# Reshaping a nanobody's interface with a bacterial YbaK-domain protein

The target, a bacterial YbaK/aminoacyl-tRNA synthetase-associated domain-containing protein: MSVSEGVERGVVERLESAGAEYEMFEIDPDFADTAQFCEKYGFPLEKSGNTIVVASKRGAKKYCVCIVAAADRLDVNKRVKGLMEVSRASFASADETMELTGMMIGGVTPFGLPEDLPIYADAKLRDLDYVILGGGSRSFKLKMAPAELGKLGNLEFIEGLSLPPRGT

The starting binder, a 120-residue nanobody: DVQLVESGGGLVQAGGSLRLSCAASGFTFSSYYMYWGRQAPGKGREWVSGIFKSGRGTAYASSVKGRFTISRDNAKNTLYLQMNNLKPEDTALYYCAKGRSRRIFEFDYWGQGTQVTVSS

Co-folded model of the target and the binder:
């Protein structure tokens, strides 16, 4: 029996080299998108982190990765744009995400990304007892204390990275 | 002369608990990912849980998430599976397996297994 993918091996190797404490668990890939995942598997949205690739829209192409709770929205138009020092930014396309990370949307994780790719995690995540993250593929999720994210050398916790959901 | 010897199986009522052990020898235990798999009657083998070299990272199949806990004691060359809230569908021969190098969930050795039977 083999359920492994090359991307998943890379994710595990990065977690191990960082000395992270984590749980990895298998899911149905048809339910990997965060809202479907939370409903099917009984996890609260506020404890699921969305890992989002952001791309510049003008000038030299720049990328970063942002992590916010699924219950919140990423502040791309002000906060992330400022962090990237660009005049315009938006979510990267599915194709850009795959090219940059080797990961599909619904599976993106901060572990195993290129080392020169900056990662900004919402500081509010540190208030959680655990966070659910993508596992590198749509077949696995990771569960860990938010402090474990700080073991990545290219990750910084950012105040004010998120906005509340629209229509509250 | 890799050897993996499972123990701790038995008959238990639904909702009950068991703890399985796997004594490993013939290799440097701490250098390998270790796994539990199971085989129910008339079914193929399925992976259950994995644990990575330091014991800090673990993996679980969706069918056992939240009920089973894998652990390892690298000083004693022993792998464990704590099984709680057991269900009749958990009835299977449980075996431990030694990982290979290139992909997670690739195995090169496994034990003979220990039988777990969960009655309703």
């Amino acid at each position: 029996m083999s359920v492994s993918e090359g991307v998943e091996r890379g994710v595990v190797e990065r977690l191990e080299s960082a000395g992270a404490e984590y749980e990895m668990f298998e899911i149905d890939p048809d339910f990997a998108d965060t809202a479907q995942f939370c409903e099917k598997y009984g996890f609260p949205l506020e404890k699921s982190g969305n890992t989002i690739v952001v791309a510049s829209k003008r000038g030299a192409k720049k990328y970063c990765v942002c992590i916010v709770a699924a219950a919140d929205r990423l502040d791309v138009n002000k906060r992330v744009k400022g962090l990237m020092e660009v005049s315009r930014a938006s979510f990267a396309s599915a194709d850009e995400t795959m090219e940059l990370t080797g990961m599909m949307i619904g599976g993106v994780t901060p572990f195993g990304l290129p080392e020169d790719l900056p990662i900004y995690a919402d500081a509010k995540l540190r208030d959680l007892d655990y966070v659910i993250l993508g596992g590198g593929s749509r077949s696995f999720k990771l569960k860990m204390a938010p402090a474990e994210l700080g073991k990545l050398g290219n990750l910084e916790f950012i105040e004010g990275l998120s906005l509340p959901p629209r229509g509250t | 002369d890799v050897q993996l010897v499972e123990s701790g199986g038995g008959l238990v009522q639904a909702g009950g608990s068991l703890r399985l052990s796997c004594a490993a020898s013939g290799f440097t235990f701490s250098s390998y990912y270790m796994y539990w798999g199971r085989q129910a009657p008339g079914k193929g083998r399925e992976w259950v849980s994995g644990i990575f070299k330091s014991g800090r990272g673990t993996a679980y199949a969706s069918s056992v998430k939240g009920r089973f806990t894998i652990s390892r004691d690298n000083a004693k060359n022993t792998l464990y599976l704590q099984m709680n809230n057991l269900k009749p569908e958990d009835t299977a021969l449980y075996y431990c397996a030694k990982g290979r190098s290139r992909r997670i969930f690739e195995f090169d050795y496994w034990g003979q297994g220990t039988q777990v039977t969960v009655s309703s």

The site combined a target helix carrying R9, V12 and E16, a strand from Y22 to E26, nearby F140 and the N-terminus. The binder's CDR2 loop and adjoining framework paired with that strand through backbone hydrogen bonds, while all three CDR loops reached the helix. Numbering is sequential along each chain.

All structures and changes in binding were computed, and none was confirmed by measurement. Each trial made one swap in the current lead, the best design up to that point.

## CDR3 near the helix and N-terminus

Think of R102G as a predicted upgrade to binding. Binder R102 had only grazed target R9, and glycine likewise just brushed R9 and E13. Removing a positive charge near R9 may have eased repulsion, even though binder E106 now sat near the similarly charged target E5. This variant became the current lead.

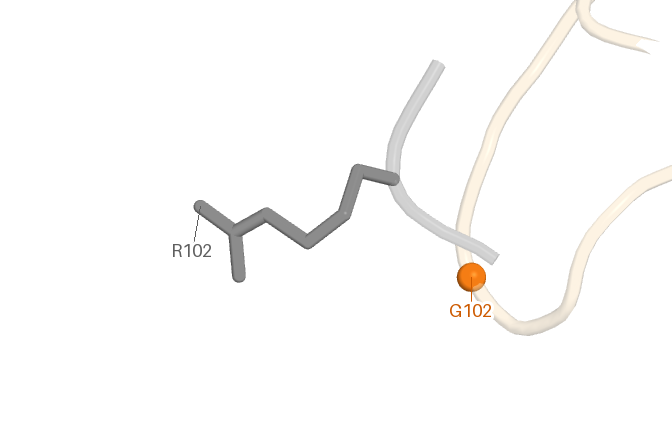
R102G, with the old binder laid onto the new pose, the old side chain gray and the new orange; target residues, blue in close-ups, are too distant to appear here. Only one of the repeated predictions is pictured each time, with dashes for its possible hydrogen bonds; only those that persist from model to model count as bonds in the text.

Predicted binding after F107P was far worse than that of the current lead. Binder F107 had rested against target M1, and the proline variant could not be placed reliably. Proline removes the aromatic ring and restricts the backbone, either of which could have mattered.

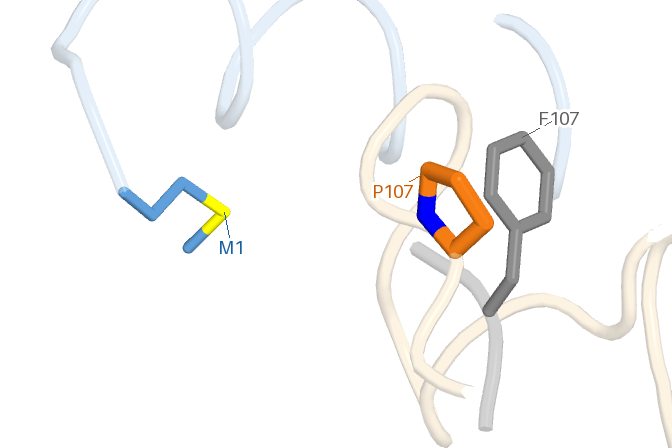
F107P with target M1.

## CDR1 and CDR2 along the helix and strand

Let's talk about Y33M: it was predicted to hurt binding badly. In the starting design, binder Y33 in CDR1 had hydrogen-bonded to target R9 and E13, but in the current lead it only skimmed V12. Methionine left no dependable pose, a loss that so light a contact does not explain.

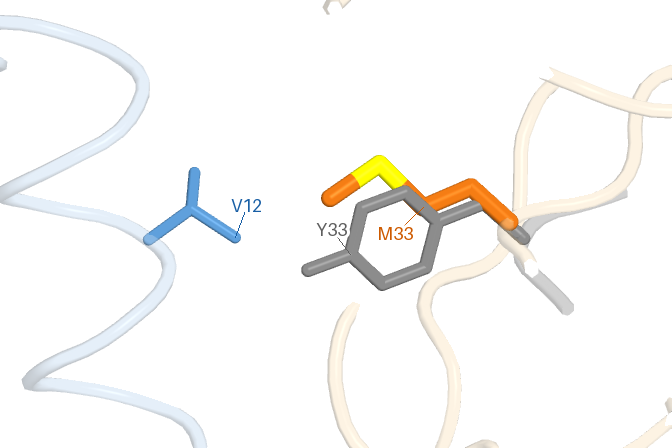
Y33M with target V12.

The F52K variant's computed affinity was far lower than the current lead's. Binder F52 in CDR2 had nestled against target V12, E16 and Y22, bridging helix and strand. Lysine could in principle pair with E16, but no convincing complex emerged, suggesting that aromatic packing mattered more.

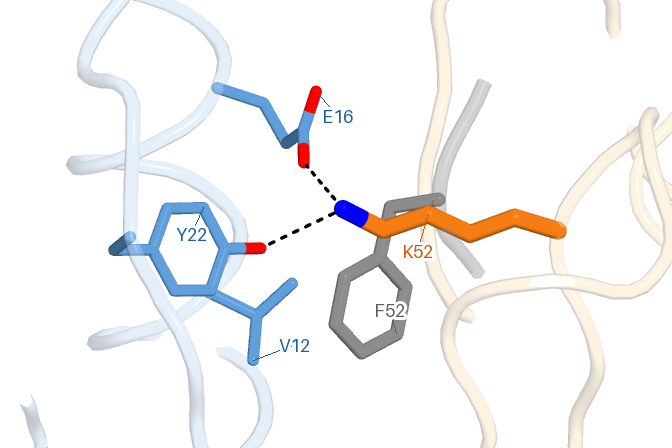
F52K with target V12, E16 and Y22.

The A59V variant was predicted to engage the target about as strongly as the current lead did. Binder A59 had touched target M24, and valine reached F140 too. Binder K65 gained a salt bridge to target E23, but approached positive K143 and lost F43. These changes may have cancelled out, and alanine stayed.

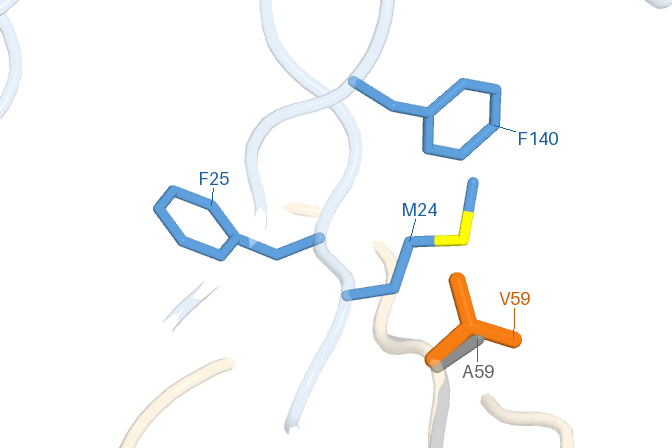
A59V with target M24, F25 and F140.

Think of R56W as a large downgrade to modelled binding. Binder R56 had lain along target G19, A20 and E21, its backbone hydrogen-bonded to Y22. Although the swap removed a positive charge near target K151, the variant had no trustworthy pose. A broad, rigid ring may fit poorly where the strand pairing begins.

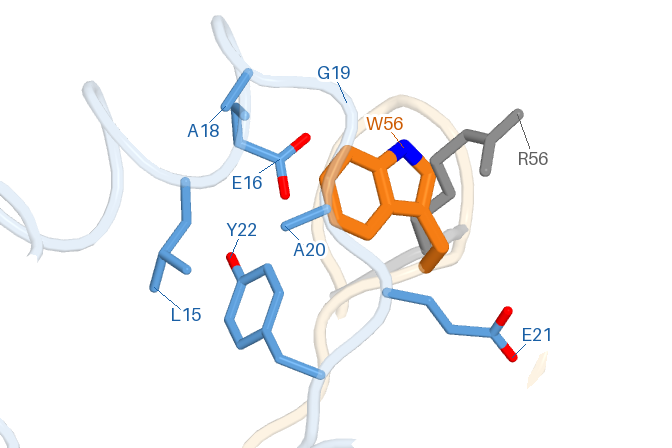
R56W laid onto the earlier design's pose, with target residues including G19, A20, E21 and Y22.

Expected binding after G57M fell far below that of the current lead. Binder G57 had made glancing contact with target E16 and Y22, and methionine left the binder's placement uncertain. This spot may lack room for a long side chain, or need a backbone shape that favors glycine.

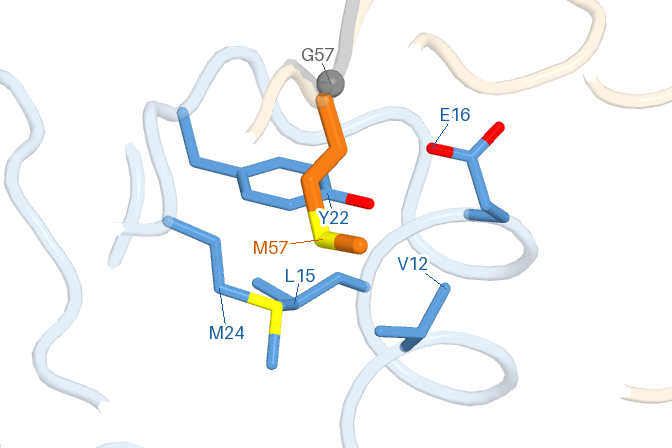
G57M laid onto the earlier design's pose, with target V12, L15, E16, Y22 and M24.

## Around target R9 and V12

Let's talk about Y33W. It hurt predicted binding, though less than methionine had. Tryptophan pressed against target V12, which tyrosine had hardly reached. An aromatic ring may have helped preserve the pose, but closer packing was no improvement in itself.

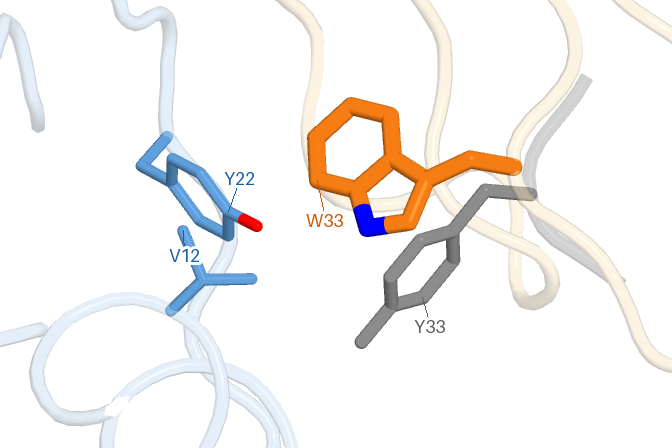
Y33W with target V12 and Y22.

The I104W variant's modelled affinity was much lower than the current lead's. Binder I104 in CDR3 had sat against target R9 and V12, and with tryptophan no reliable arrangement appeared. The double ring was perhaps too bulky for the space beside the helix.

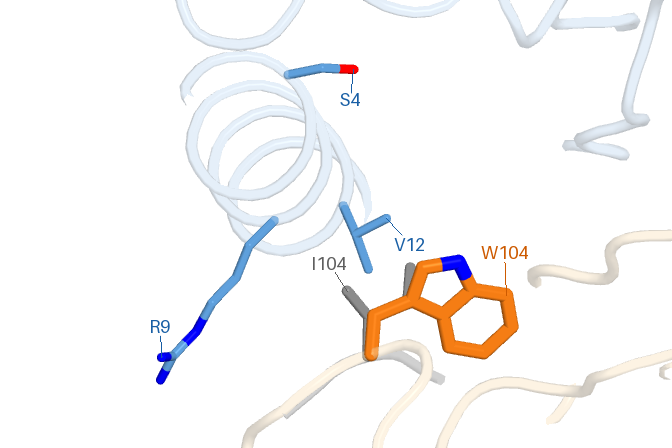
I104W with target S4, R9 and V12.

The Y33L variant was computed to engage the target far less strongly than the current lead did. Tyrosine's faint contact with target V12 gave way to an uncertain pose. Together with methionine and tryptophan, this suggested that hydrophobicity alone did not satisfy position 33. The current lead still carried only R102G.

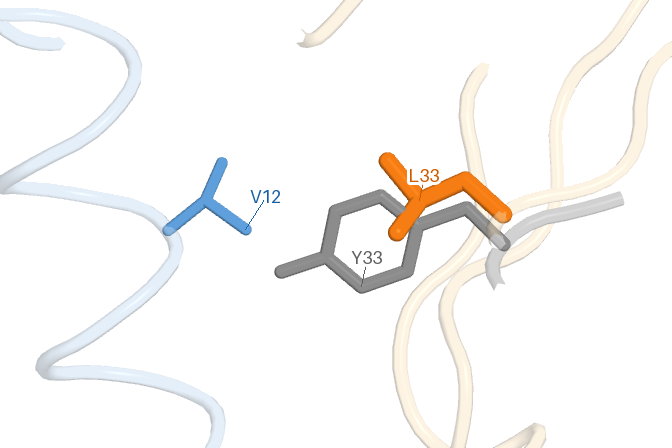
Y33L with target V12.

Think of Y33E as a large predicted upgrade to binding. Where tyrosine had brushed target V12, glutamate formed a salt bridge with R9, and the pose shifted. The backbone of binder S54 gained a hydrogen bond to target E16, and binder K65 paired with E23 while nearing K143. Binder W47 lost its packing against target E26 and F140, as did binder F52 against E16.

Of the residues tried here, only glutamate could complement R9's charge, which plausibly explains the result. Y33E joined R102G in the current lead.

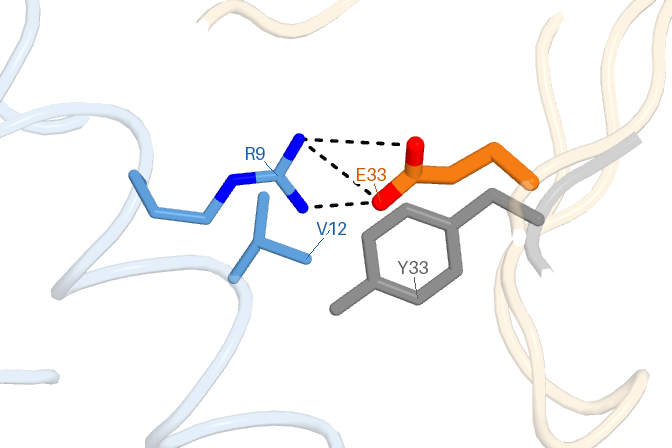
Y33E with target R9 and V12.

## CDR3 at the start of the helix

Predicted binding after G102D was on par with that of the current lead. The backbone of binder G102 had by now formed a hydrogen bond to target R9. Aspartate only grazed R9, and binder K53 ended up near that same positive charge. Since glycine and aspartate fared alike, avoiding arginine here may have mattered more than flexibility. Glycine stayed.

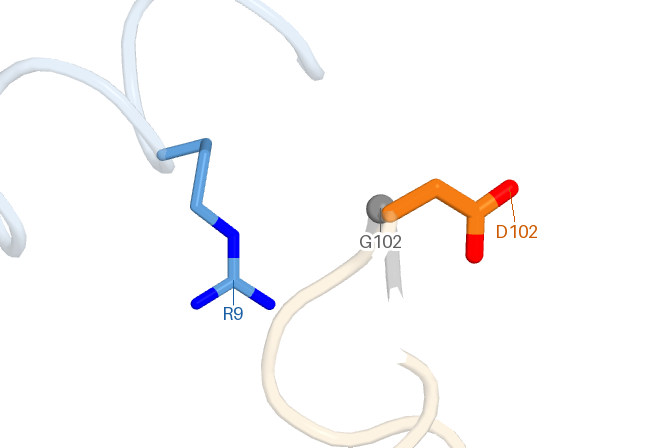
G102D with target R9.

Let's talk about R103S, which weakened computed binding. Binder R103 had lain against target E5 and formed a salt bridge with it, whereas serine just skimmed R9. Packing elsewhere was both gained and lost, so the missing charge pair is a likely cause. Arginine was kept.

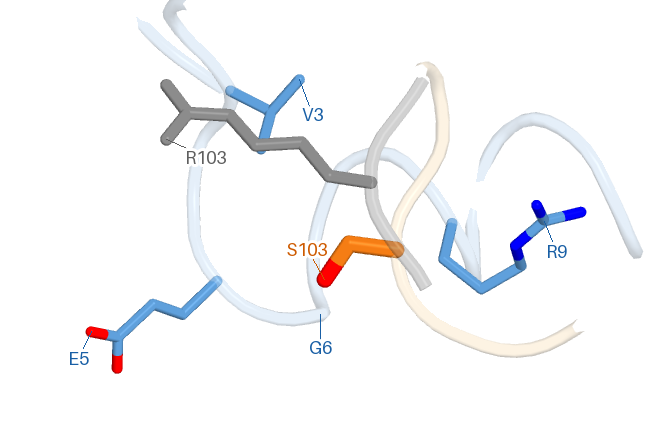
R103S with target V3, E5, G6 and R9.

The R100Y variant's predicted affinity was far lower than the current lead's. Binder R100 had only lightly touched target R9, and tyrosine found no lasting contact. The pose shifted, and binder R56 lost its packing against target G19. The direct contacts do not explain so large a drop, though R100 may have supported the loop's shape.

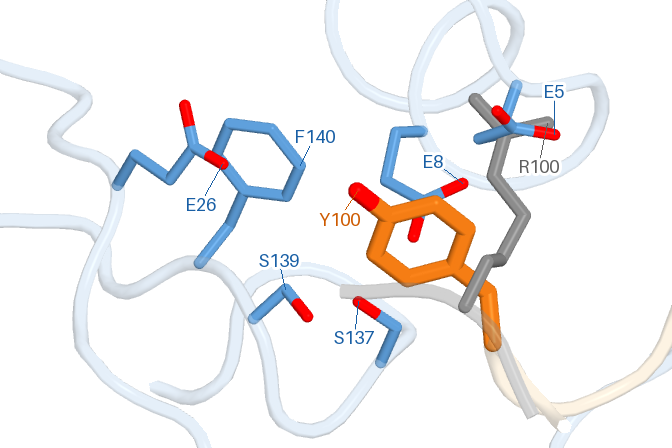
R100Y, with the old binder laid onto the new pose and target E5, E8, E26, S137, S139 and F140 drawn.

The I104L variant was predicted to engage the target more strongly than the current lead did. Isoleucine had been contacting target E8, V12, M24 and F140. Leucine kept E8, V12 and M24, traded F140 for R9, and added a hydrogen bond from its backbone to target S4. Binder W47 and F52 recovered the packing lost with Y33E, while binder R103 lost its salt bridge to E5, so that pair was apparently dispensable in this arrangement.

Leucine matches isoleucine in size but branches farther from the backbone, which may have improved the fit without tryptophan's bulk. I104L was carried forward.

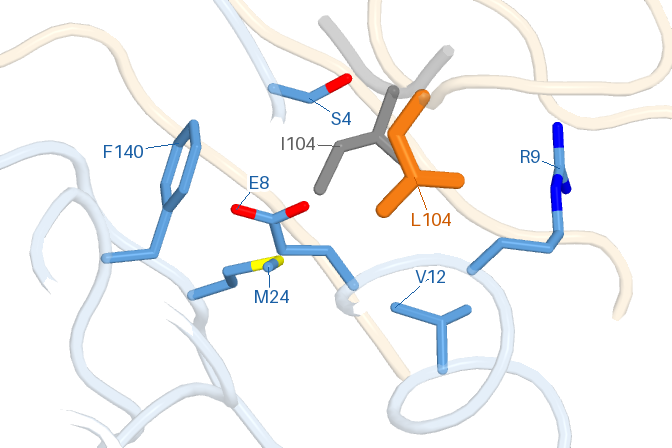
I104L with target S4, E8, R9, V12, M24 and F140.

## The paired strand

Think of T58H as a predicted downgrade to binding. Histidine kept binder T58's backbone hydrogen bonds to target Y22 and M24. Farther away, binder R103 and L104 lost their hydrogen bonds to target S4, although R103 regained its E5 salt bridge. Threonine suits extended strands, and replacing it may have subtly changed how the binder sat. T58 stayed.

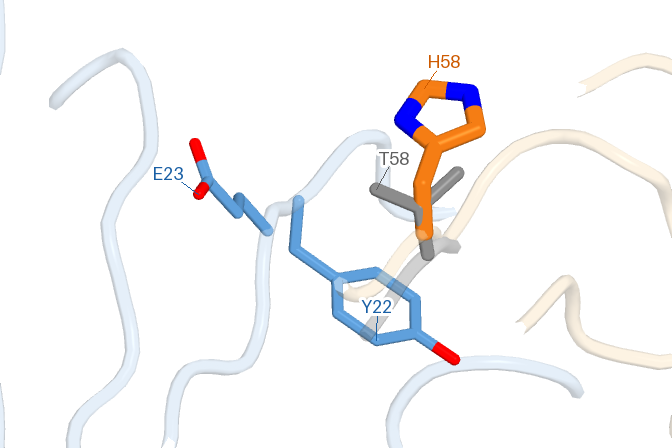
T58H with target Y22 and E23.

## The whole interface

The best design combined Y33E/R102G/I104L. It was predicted to bind far better than the start, with a confidently modelled interface.

Its sequence: DVQLVESGGGLVQAGGSLRLSCAASGFTFSSYEMYWGRQAPGKGREWVSGIFKSGRGTAYASSVKGRFTISRDNAKNTLYLQMNNLKPEDTALYYCAKGRSGRLFEFDYWGQGTQVTVSS

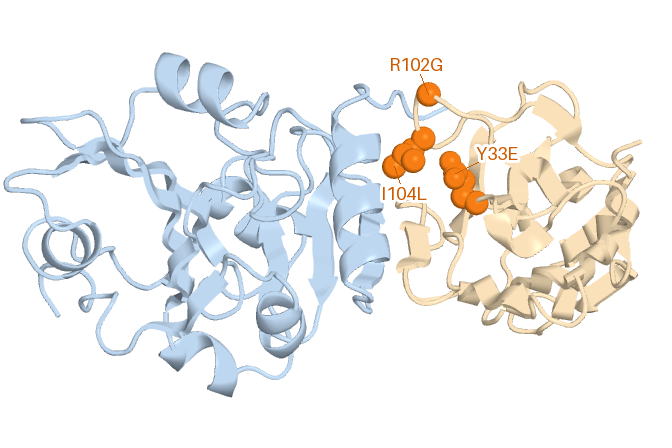
The whole final complex, with the target pale blue, the binder pale orange and Y33E/R102G/I104L as orange spheres.

The predictions favor a binder that pairs its backbone with the target's Y22 to E26 strand through R56, T58 and Y60, with W47 and F105 covering target F140. At the helix, they favor an aromatic F52, a medium-sized hydrophobic residue at 104, preferably leucine, and glutamate at 33 to pair with target R9. Arginine is preferred at binder positions 100 and 103, while 102 accepts glycine or aspartate and 59 accepts alanine or valine.

They argue against arginine at 102, hydrophobic replacements at 33, lysine at 52, proline in place of F107, and added bulk at 56, 57, 58 or 104. They also counsel care with lightly contacting residues such as binder G57 and R100, where a single swap sharply reduced predicted binding.